# Side-chain replacements in a minibinder against a fungal small secreted protein

The binder covers a patch of β-strands and adjoining loops on its target, a small secreted protein from leotiomyceta. This surface combines aromatic and aliphatic side chains with a glycine-rich loop and several charged residues. The 92-residue starting design meets it mainly through its second and third helices.

Target sequence: MQFTTSILALAGVFAMTASAAPAASLNPEIIARANSKLNQYTNADCLDNQGNNVPSYHASPPARKCYNIDSTTVSFYFGLGPLSQTWAYAEAGCGGLSVNLGGNGGCQAVEANFSDRFGTIRSVMMD

Starting binder sequence: DDLFRFNDGFFRDPRDRRLLERSRDELRRMDVPEEQKEKMFLILQNFVHNARFFSPDRAERIMRRVLRKLGLDTPELSRFFDEFVRKFRRLQ

Predicted complex (target, then binder):
């Protein structure tokens, strides 16, 4: 139970490991259903402070689970995988006002000026 | 091409869209500043989003906090929001 719970918290990674992983990972059908992605970065344009594409946080969010954007994050990359859209929220815990980032994915600055009332992205949820 | 555009999101349940459209028409006719009407409609849309993706009770708590933060917790706008919440809950 404890081990299963801890692994489920990290299990987005563990669910990717199958016994036929090399061949399965190249299968177009599996590639088309690649996991969602949420990678956070300490600098703009999805770069770290050294100018490398190395995230400070990464996740493969399941549908409808809220993820907080860390206070050190300046930009994040989101990829939908099997999901259809991403929502960004003005408060942690998917609180406050929200904006739909759409279904295309990409690099998003946390200080995006969607409206005078939104401010900084503090959390995201994919669906 | 309306002053009260839907937020970037697209609401999939047609009952929610119709409720929002009717409430937009009511809001348009209220004797409050246009800027407040725009903010209020944004709050109604966010209520529906939160209610669908989380719960109506959570949506109500969050959006009342947003009303206060934006200075939209006047008696008239609070009553309008309360009625919207009641209409939404009846559709469910």
């Amino acid at each position: 139970m404890q081990f299963t719970t801890s692994i489920l918290a990290l299990a987005g990674v563990f669910a990717m490991t199958a016994s036929a992983a090399p061949a399965a990972s190249l299968n177009p059908e599996i590639i088309a259903r690649a996991n969602s992605k949420l990678n956070q970065y300490t600098n703009a344009d999805c770069l770290d402070n050294q100018g490398n594409n190395v995230p400070s946080y990464h996740a493969s969010p399941p549908a409808r689970k809220c993820y907080n954007i860390d206070s050190t994050t300046v930009s994040f990359y989101f990829g939908l995988g099997p999901l259809s859209q991403t929502w960004a929220y003005a408060e942690a815990g998917c609180g406050g006002l929200s904006v739909n980032l759409g279904g295309n994915g990409g690099c998003q600055a946390v200080e995006a000026n969607f409206s005078d009332r939104f401010g900084t992205i503090r959390s995201v949820m994919m669906d | 091409d309306d002053l009260f555009r839907f937020n970037d999101g697209f609401f999939r349940d047609p009952r929610d869209r119709r409720l929002l459209e009717r409430s937009r028409d009511e809001l348009r006719r209220m004797d409050v500043p246009e800027e407040q009407k725009e903010k209020m409609f944004l709050i109604l849309q966010n209520f529906v989003h939160n209610a669908r993706f989380f719960s109506p009770d959570r949506a109500e708590r969050i959006m009342r906090r947003v009303l206060r933060k934006l200075g939209l917790d006047t008696p008239e706008l609070s009553r309008f929001f309360d009625e919207f919440v009641r209409k939404f809950r009846r559709l469910q």

All structures and changes in binding described here are computed, and none has been checked by experiment. Each step makes one or more replacements in the parent, the best binder up to that point, and is compared with it.

## Step 1: F10A

Binder Phe10 lies in a loop and only grazes target Asn100. The predicted affinity of F10A is higher than that of the starting design, and the variant becomes the parent.

Ala10 just brushes target Trp87, but binder Phe6, Asn7 and Phe54 gain packing against target Val99, Trp87 and Met125, respectively. Removing a bulky, little-used ring may let its neighbours settle closer.

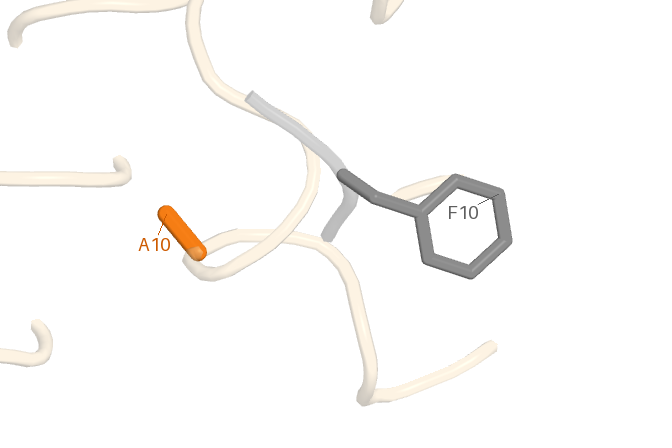
F10A, with the old binder laid onto the new pose, the old side chain gray and the new one orange; target residues are blue in close-ups, but none is near enough to appear here. Each close-up shows one of several predicted models, with close polar atoms joined by dashes; the text goes by what most predictions agree on, which may be fewer bonds.

## Step 2: N7V+H49L+K69Y

Binder Asn7, in the loop, rests on target Trp87. His49 in binder helix 2 packs against target Trp87 and Tyr89 and hydrogen-bonds to the latter, while Lys69 in helix 3 forms a salt bridge with target Glu91. With these replacements in place, the binder is predicted to fall far short of the parent, which is kept.

No reliable bound arrangement emerges. Losing the hydrogen bond or the charge pair could contribute, but this step cannot separate the effects.

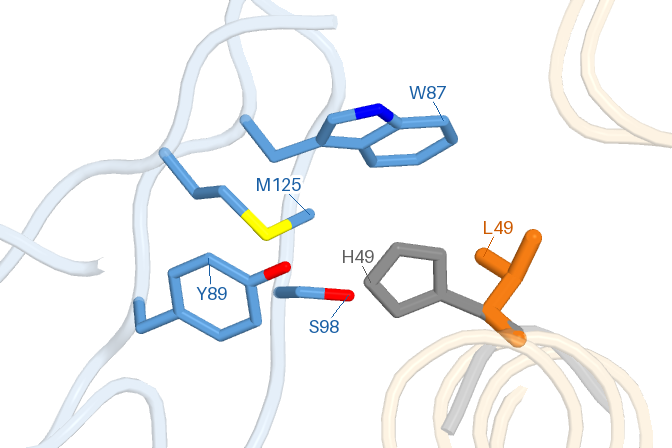
H49L, with the variant laid onto the parent's pose, beside target Trp87, Tyr89, Ser98 and Met125.

## Step 3: H49V

Binder His49, which contacts target Trp87 and Tyr89, is now replaced alone. In the prediction, H49V seems to hurt binding severely, and it is dropped.

The binder cannot be placed on the target with confidence. Valine lacks both the flat ring and the hydrogen-bonding nitrogens of histidine, and its β-branching suits a helix poorly; any of these may matter.

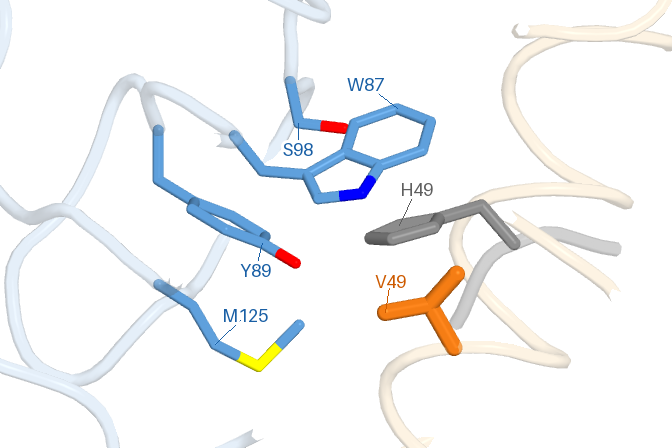
H49V with target Trp87, Tyr89, Ser98 and Met125.

## Step 4: D8I

Binder Asp8 is a loop residue with no persistent target contact. Modelled binding is diminished in the D8I mutant, so the parent stays.

Ile8 also makes no lasting contact, and neighbouring Asn7 loses its packing on target Trp87. The cost is probably indirect, through a change in loop shape.

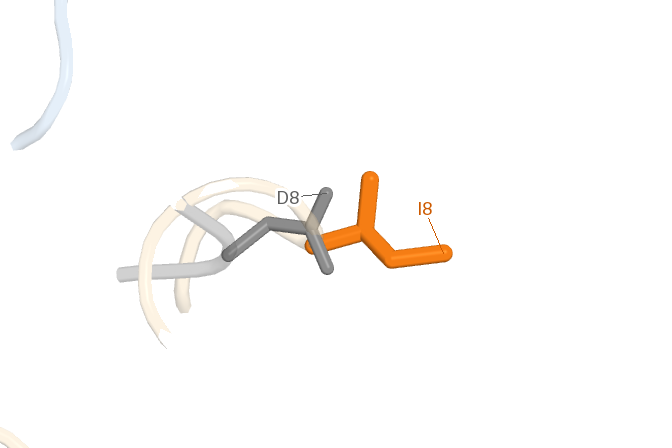
D8I, with no target residue near enough to be drawn.

## Step 5: L42A+F53L+F54Y

All three positions lie in binder helix 2. Leu42 contacts target Leu97 and Arg117; Phe53 contacts target Arg64, Met125 and Asp127; and Phe54 contacts target Tyr89, Cys94 and Met125. Computed affinity is far lower than the parent's, and the variant is set aside.

The complex has no dependable geometry. Two side chains shrink and a third gains a hydroxyl, which plausibly disrupts packing along the helix, although no single replacement can be blamed.

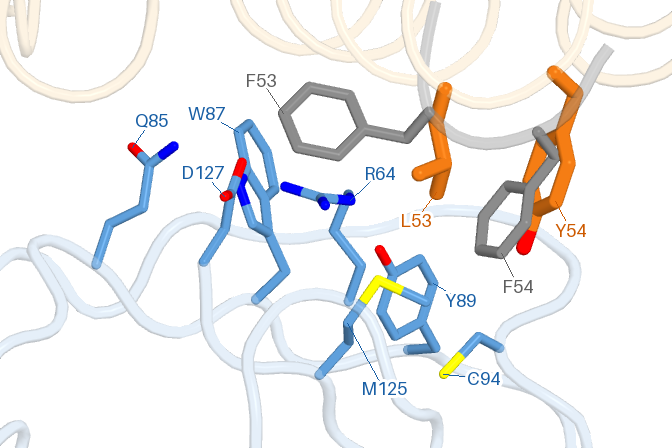
F53L and F54Y among target Arg64, Trp87, Tyr89, Cys94, Met125 and Asp127.

## Step 6: H49S

A small polar side chain replaces binder His49, whose ring lies against target Trp87 and Tyr89. With H49S in place, the binder is expected to underperform the parent, and histidine is retained.

Ser49 still touches target Trp87 but loses both packing and hydrogen bond to Tyr89. Binder Phe53 gains contact with target Trp87, while binder Phe6 and Asn7 lose their packing. Serine seems less disruptive than valine, yet too short to do the work of histidine.

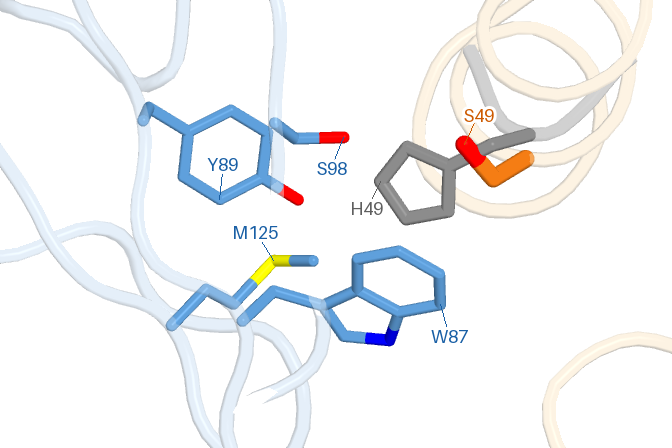
H49S with target Trp87, Tyr89, Ser98 and Met125.

## Step 7: F53Q

The ring of binder Phe53 sits against target Arg64, Met125 and Asp127. F53Q is predicted to weaken binding greatly and is not carried forward.

No well-defined complex results. Although two of these target neighbours are charged, a flexible amide apparently cannot substitute for a broad aromatic face.

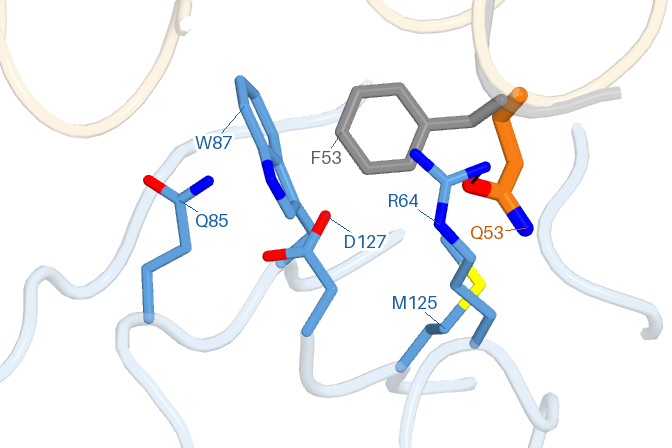
F53Q with target Arg64, Gln85, Trp87, Met125 and Asp127.

## Step 8: F53W

Tryptophan replaces the same binder phenylalanine, next to target Arg64, Met125 and Asp127. Predicted binding is greatly enhanced, and the F53W mutant becomes the parent.

Trp53 keeps those partners and also reaches target Gln85, Trp87 and Met126. Binder Ala10 gains a backbone hydrogen bond to target Gln85, and binder Asn46 shifts its packing from target Leu97 to Ser98. The larger indole probably fills this site more completely, outweighing the packing lost by binder Phe6 and Asn7.

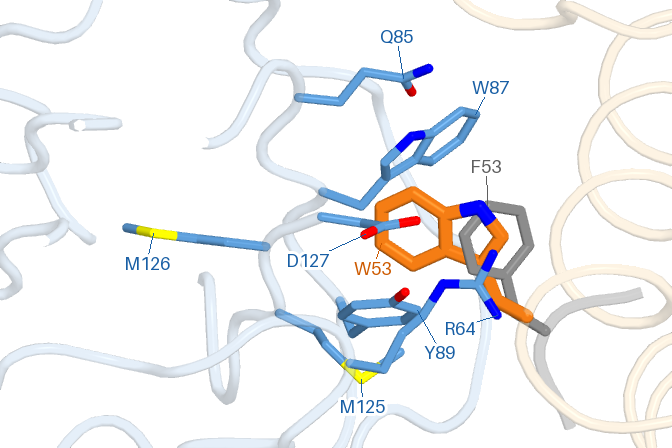
F53W with target Arg64, Gln85, Trp87, Tyr89, Met125, Met126 and Asp127.

## Step 9: A10F+R58K+K69A

Binder Ala10 now packs against target Trp87 and Asn100, besides bonding to Gln85. In binder helix 3, Arg58 hydrogen-bonds to the backbone of target Gly93 and Cys94, and Lys69 pairs with target Glu91. The variant has far lower modelled affinity than the parent and is discarded.

Its position on the target is unresolved. A ring at position 10 may crowd the loop, and helix 3 may lose polar anchors, but the contributions are not isolated.

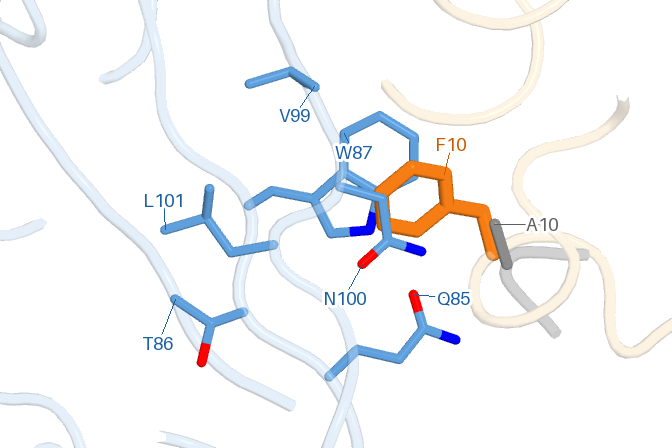
A10F, with the variant laid onto the parent's pose, near target Gln85, Trp87, Val99 and Asn100.

## Step 10: N46S

Asn46 in binder helix 2 touches target Ser98 and hydrogen-bonds to both its backbone and its side chain. N46S seems roughly neutral for predicted binding, so the parent keeps asparagine.

Ser46 makes the same hydrogen bonds, while binder Leu42 trades contact with target Arg117 for Val99. A small hydroxyl side chain appears sufficient here.

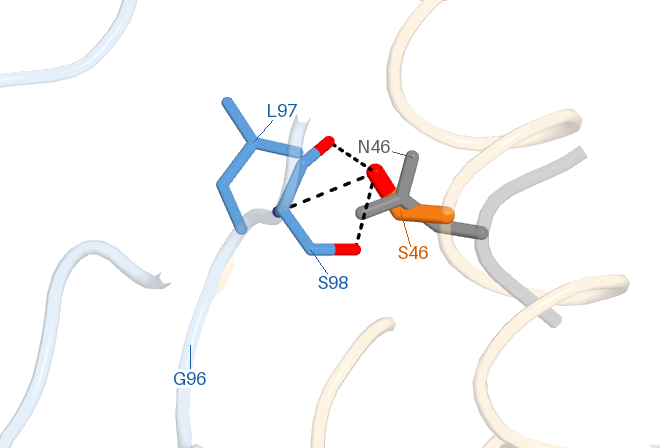
N46S with target Gly96, Leu97 and Ser98.

## Step 11: R52W

Arg52 in binder helix 2 makes only glancing contact with target Arg64. Computed binding is sharply diminished in the R52W mutant, and the parent stands.

The variant has no credible docked position. The marginal contact of the arginine does not explain so large a loss.

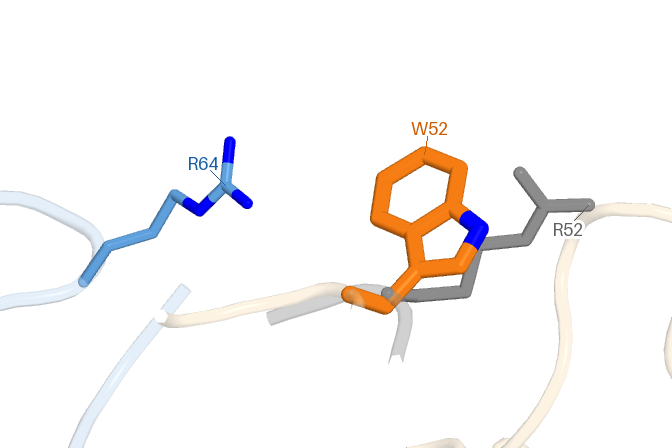
R52W beside target Arg64.

## Step 12: A10V+W53E+R65H

Binder Ala10 contacts target Gln85, Trp87 and Asn100, and binder Trp53 fills the site around target Arg64, Trp87 and Met125. Arg65 in binder helix 3 forms a salt bridge with target Glu91. Predicted affinity is far below the parent's, and none of the replacements is kept.

The binding mode is left uncertain. Glutamate removes the indole and could bring negative charge near target Asp127, a plausible cause given F53Q, though the other replacements may share responsibility.

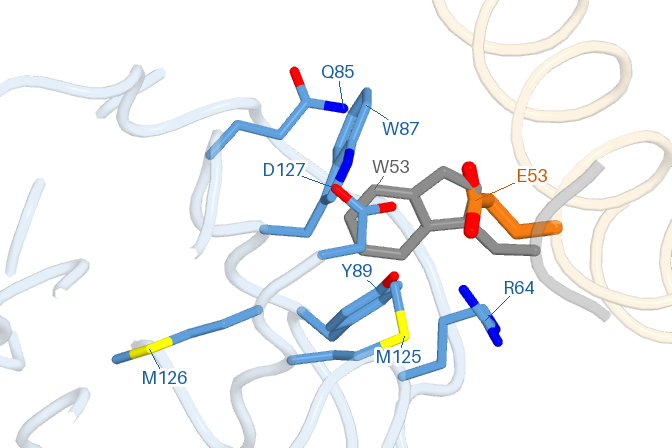
W53E with target Arg64, Gln85, Trp87, Met125 and Asp127.

## Step 13: F54L

Binder Phe54 lies against target Tyr89, Cys94 and Met125. With F54L in place, the binder is predicted to trail the parent by a wide margin, so phenylalanine stays.

Leu54 holds no stable target contact. Binder Trp53 loses target Gln85 and Trp87, and binder Ala10 loses its hydrogen bond. New contacts elsewhere, including a backbone hydrogen bond from Trp53 to target Arg64, do not compensate. The phenyl ring probably both reaches the target and helps to seat its neighbour.

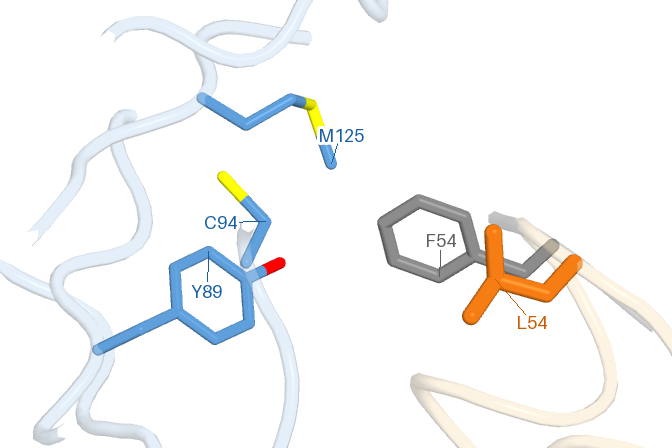
F54L with target Tyr89, Cys94 and Met125.

## Step 14: R12I+L42M+R52M

In the binder, loop residue Arg12 hydrogen-bonds to target Ser84, Leu42 leans on target Arg117, and Arg52 skims target Arg64. The combination seems to harm modelled binding badly and is not adopted.

Ile12 makes no steady contact, Met42 touches target Leu97 as well as Arg117, and Met52 remains peripheral. Binder Asn7 and Asn46 gain packing, but Ala10 loses its bond to target Gln85 and Trp53 loses target Met126. Weaker anchoring of the loop may contribute, though the cause cannot be assigned to one replacement.

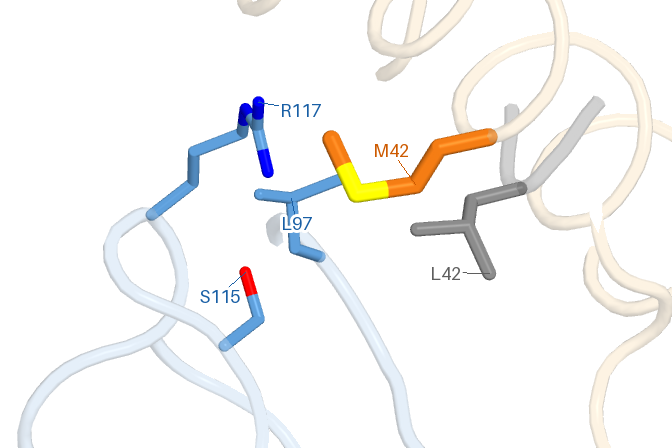
L42M with target Leu97, Ser115 and Arg117.

## Step 15: E38R+N46S+V66Q

In binder helix 2, Glu38 has no lasting target contact and Asn46 bonds to target Ser98. Val66 in binder helix 3 covers target Gly96 and Leu97. Predicted binding is enhanced in this mutant, which becomes the parent.

Arg38 makes no steady contact either. Ser46 keeps the bonds to target Ser98 and packs on Leu97, which binder Gln66 also touches. Binder Asn50 gains hydrogen bonds to target Ser98 and the Gly96 backbone, and binder Asn7 gains one to target Asn100. The links from binder Ala10, Arg58 and Lys69 to target Gly­cine-loop and strand partners change: they lose Gln85, Gly93 and Glu91, respectively.

The new hydrogen bonds may account for the gain. Since N46S alone is about neutral, the benefit presumably requires at least one of the other replacements.

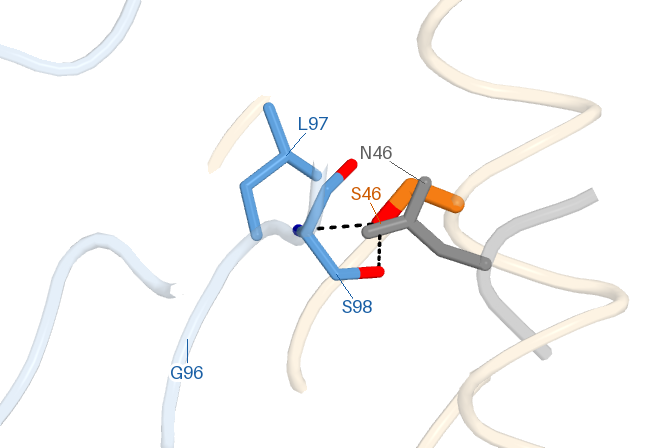
N46S in the combined variant, with target Gly96, Leu97 and Ser98.

## Step 16: A10S+L42Y+L70F

Binder Ala10 rests on target Trp87 and Asn100, and binder Leu42 on target Arg117. Leu70 in binder helix 3 has no consistent contact in this parent. Computed affinity is much lower for the variant, and the parent is retained.

The binder shifts on the target. Its Tyr42 hydrogen-bonds to target Asp116, which binder Arg38 and Lys39 also engage, and its Phe70 reaches target Leu97. However, binder Ser10 touches only target Trp87, binder Phe11 loses that residue, and hydrogen bonds from binder Asn7 and Ser46 to target Asn100 and Ser98 disappear. The added contacts may draw the binder out of a better overall fit.

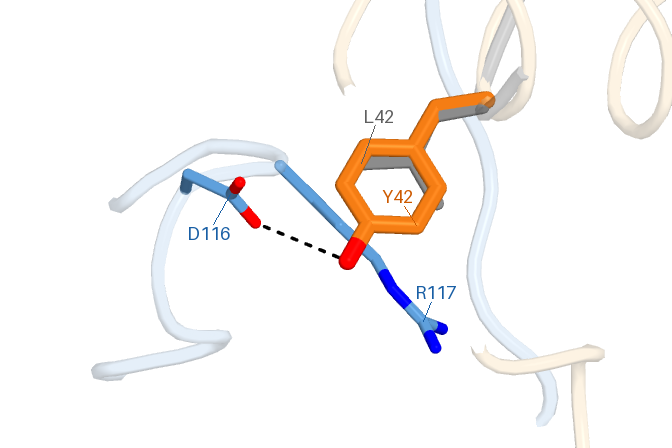
L42Y, with the old binder laid onto the new pose, beside target Asp116 and Arg117.

## Step 17: S46E

Binder Ser46 sits against target Leu97 and Ser98 and hydrogen-bonds to the latter. S46E is predicted to impair binding severely, and serine is kept.

No trustworthy bound structure is obtained. Because both asparagine and serine fit here, glutamate is probably too long, or too costly to bury as a charge against the strand.

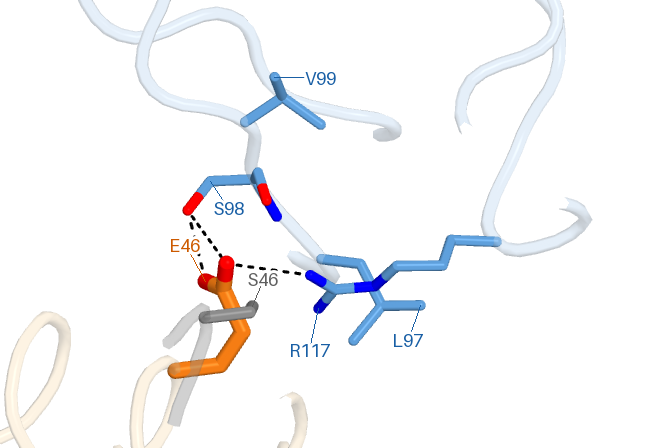
S46E with target Leu97, Ser98, Val99 and Arg117.

## The resulting design: F10A+E38R+N46S+F53W+V66Q

The best design is the variant from step 15, which also carries the replacements from steps 1 and 8. It is predicted to bind far better than the starting design, and its interface is modelled with confidence.

Final binder sequence: DDLFRFNDGAFRDPRDRRLLERSRDELRRMDVPEEQKRKMFLILQSFVHNARWFSPDRAERIMRRQLRKLGLDTPELSRFFDEFVRKFRRLQ

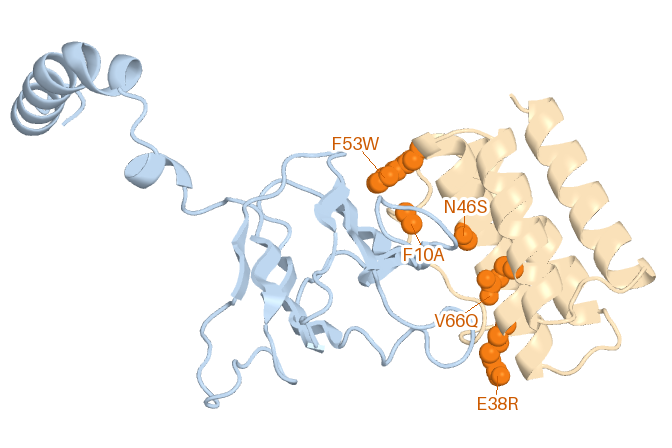
The whole final complex, with the target pale blue, the binder pale orange and the side chains that differ from the start as orange spheres.

## What this target wants from a binder

The predictions favor an aromatic cluster on binder helix 2. Histidine at 49 supplies packing and hydrogen bonds to target Trp87 and Tyr89. Tryptophan at 53 spans target Arg64, Gln85, Trp87 and Met125 through Asp127, and phenylalanine at 54 covers target Tyr89 and Met125. Every non-aromatic replacement tested alone at these positions lowers predicted affinity.

Beside this cluster, the predictions favor compact, neutral hydrogen-bonding residues: serine or asparagine at binder position 46 for target Ser98, joined in the final design by binder Asn50. Alanine is preferred to phenylalanine at binder position 10, in the loop that meets target Trp87 and Asn100. Binder helix 3 completes the interface, with Arg58, Ile62, Arg65 and Gln66 facing target Cys94, Gly96, Glu91 and Leu97, respectively, although none of these is tested singly.

The predictions argue against glutamate at binder position 46, and against assuming that peripheral positions are free to change, since hydrophobic replacements of binder Asp8 and Arg52 both cost modelled binding. Extra contacts near target Asp116 do not appear worth a shift that loosens the hold on target Ser98 and Asn100.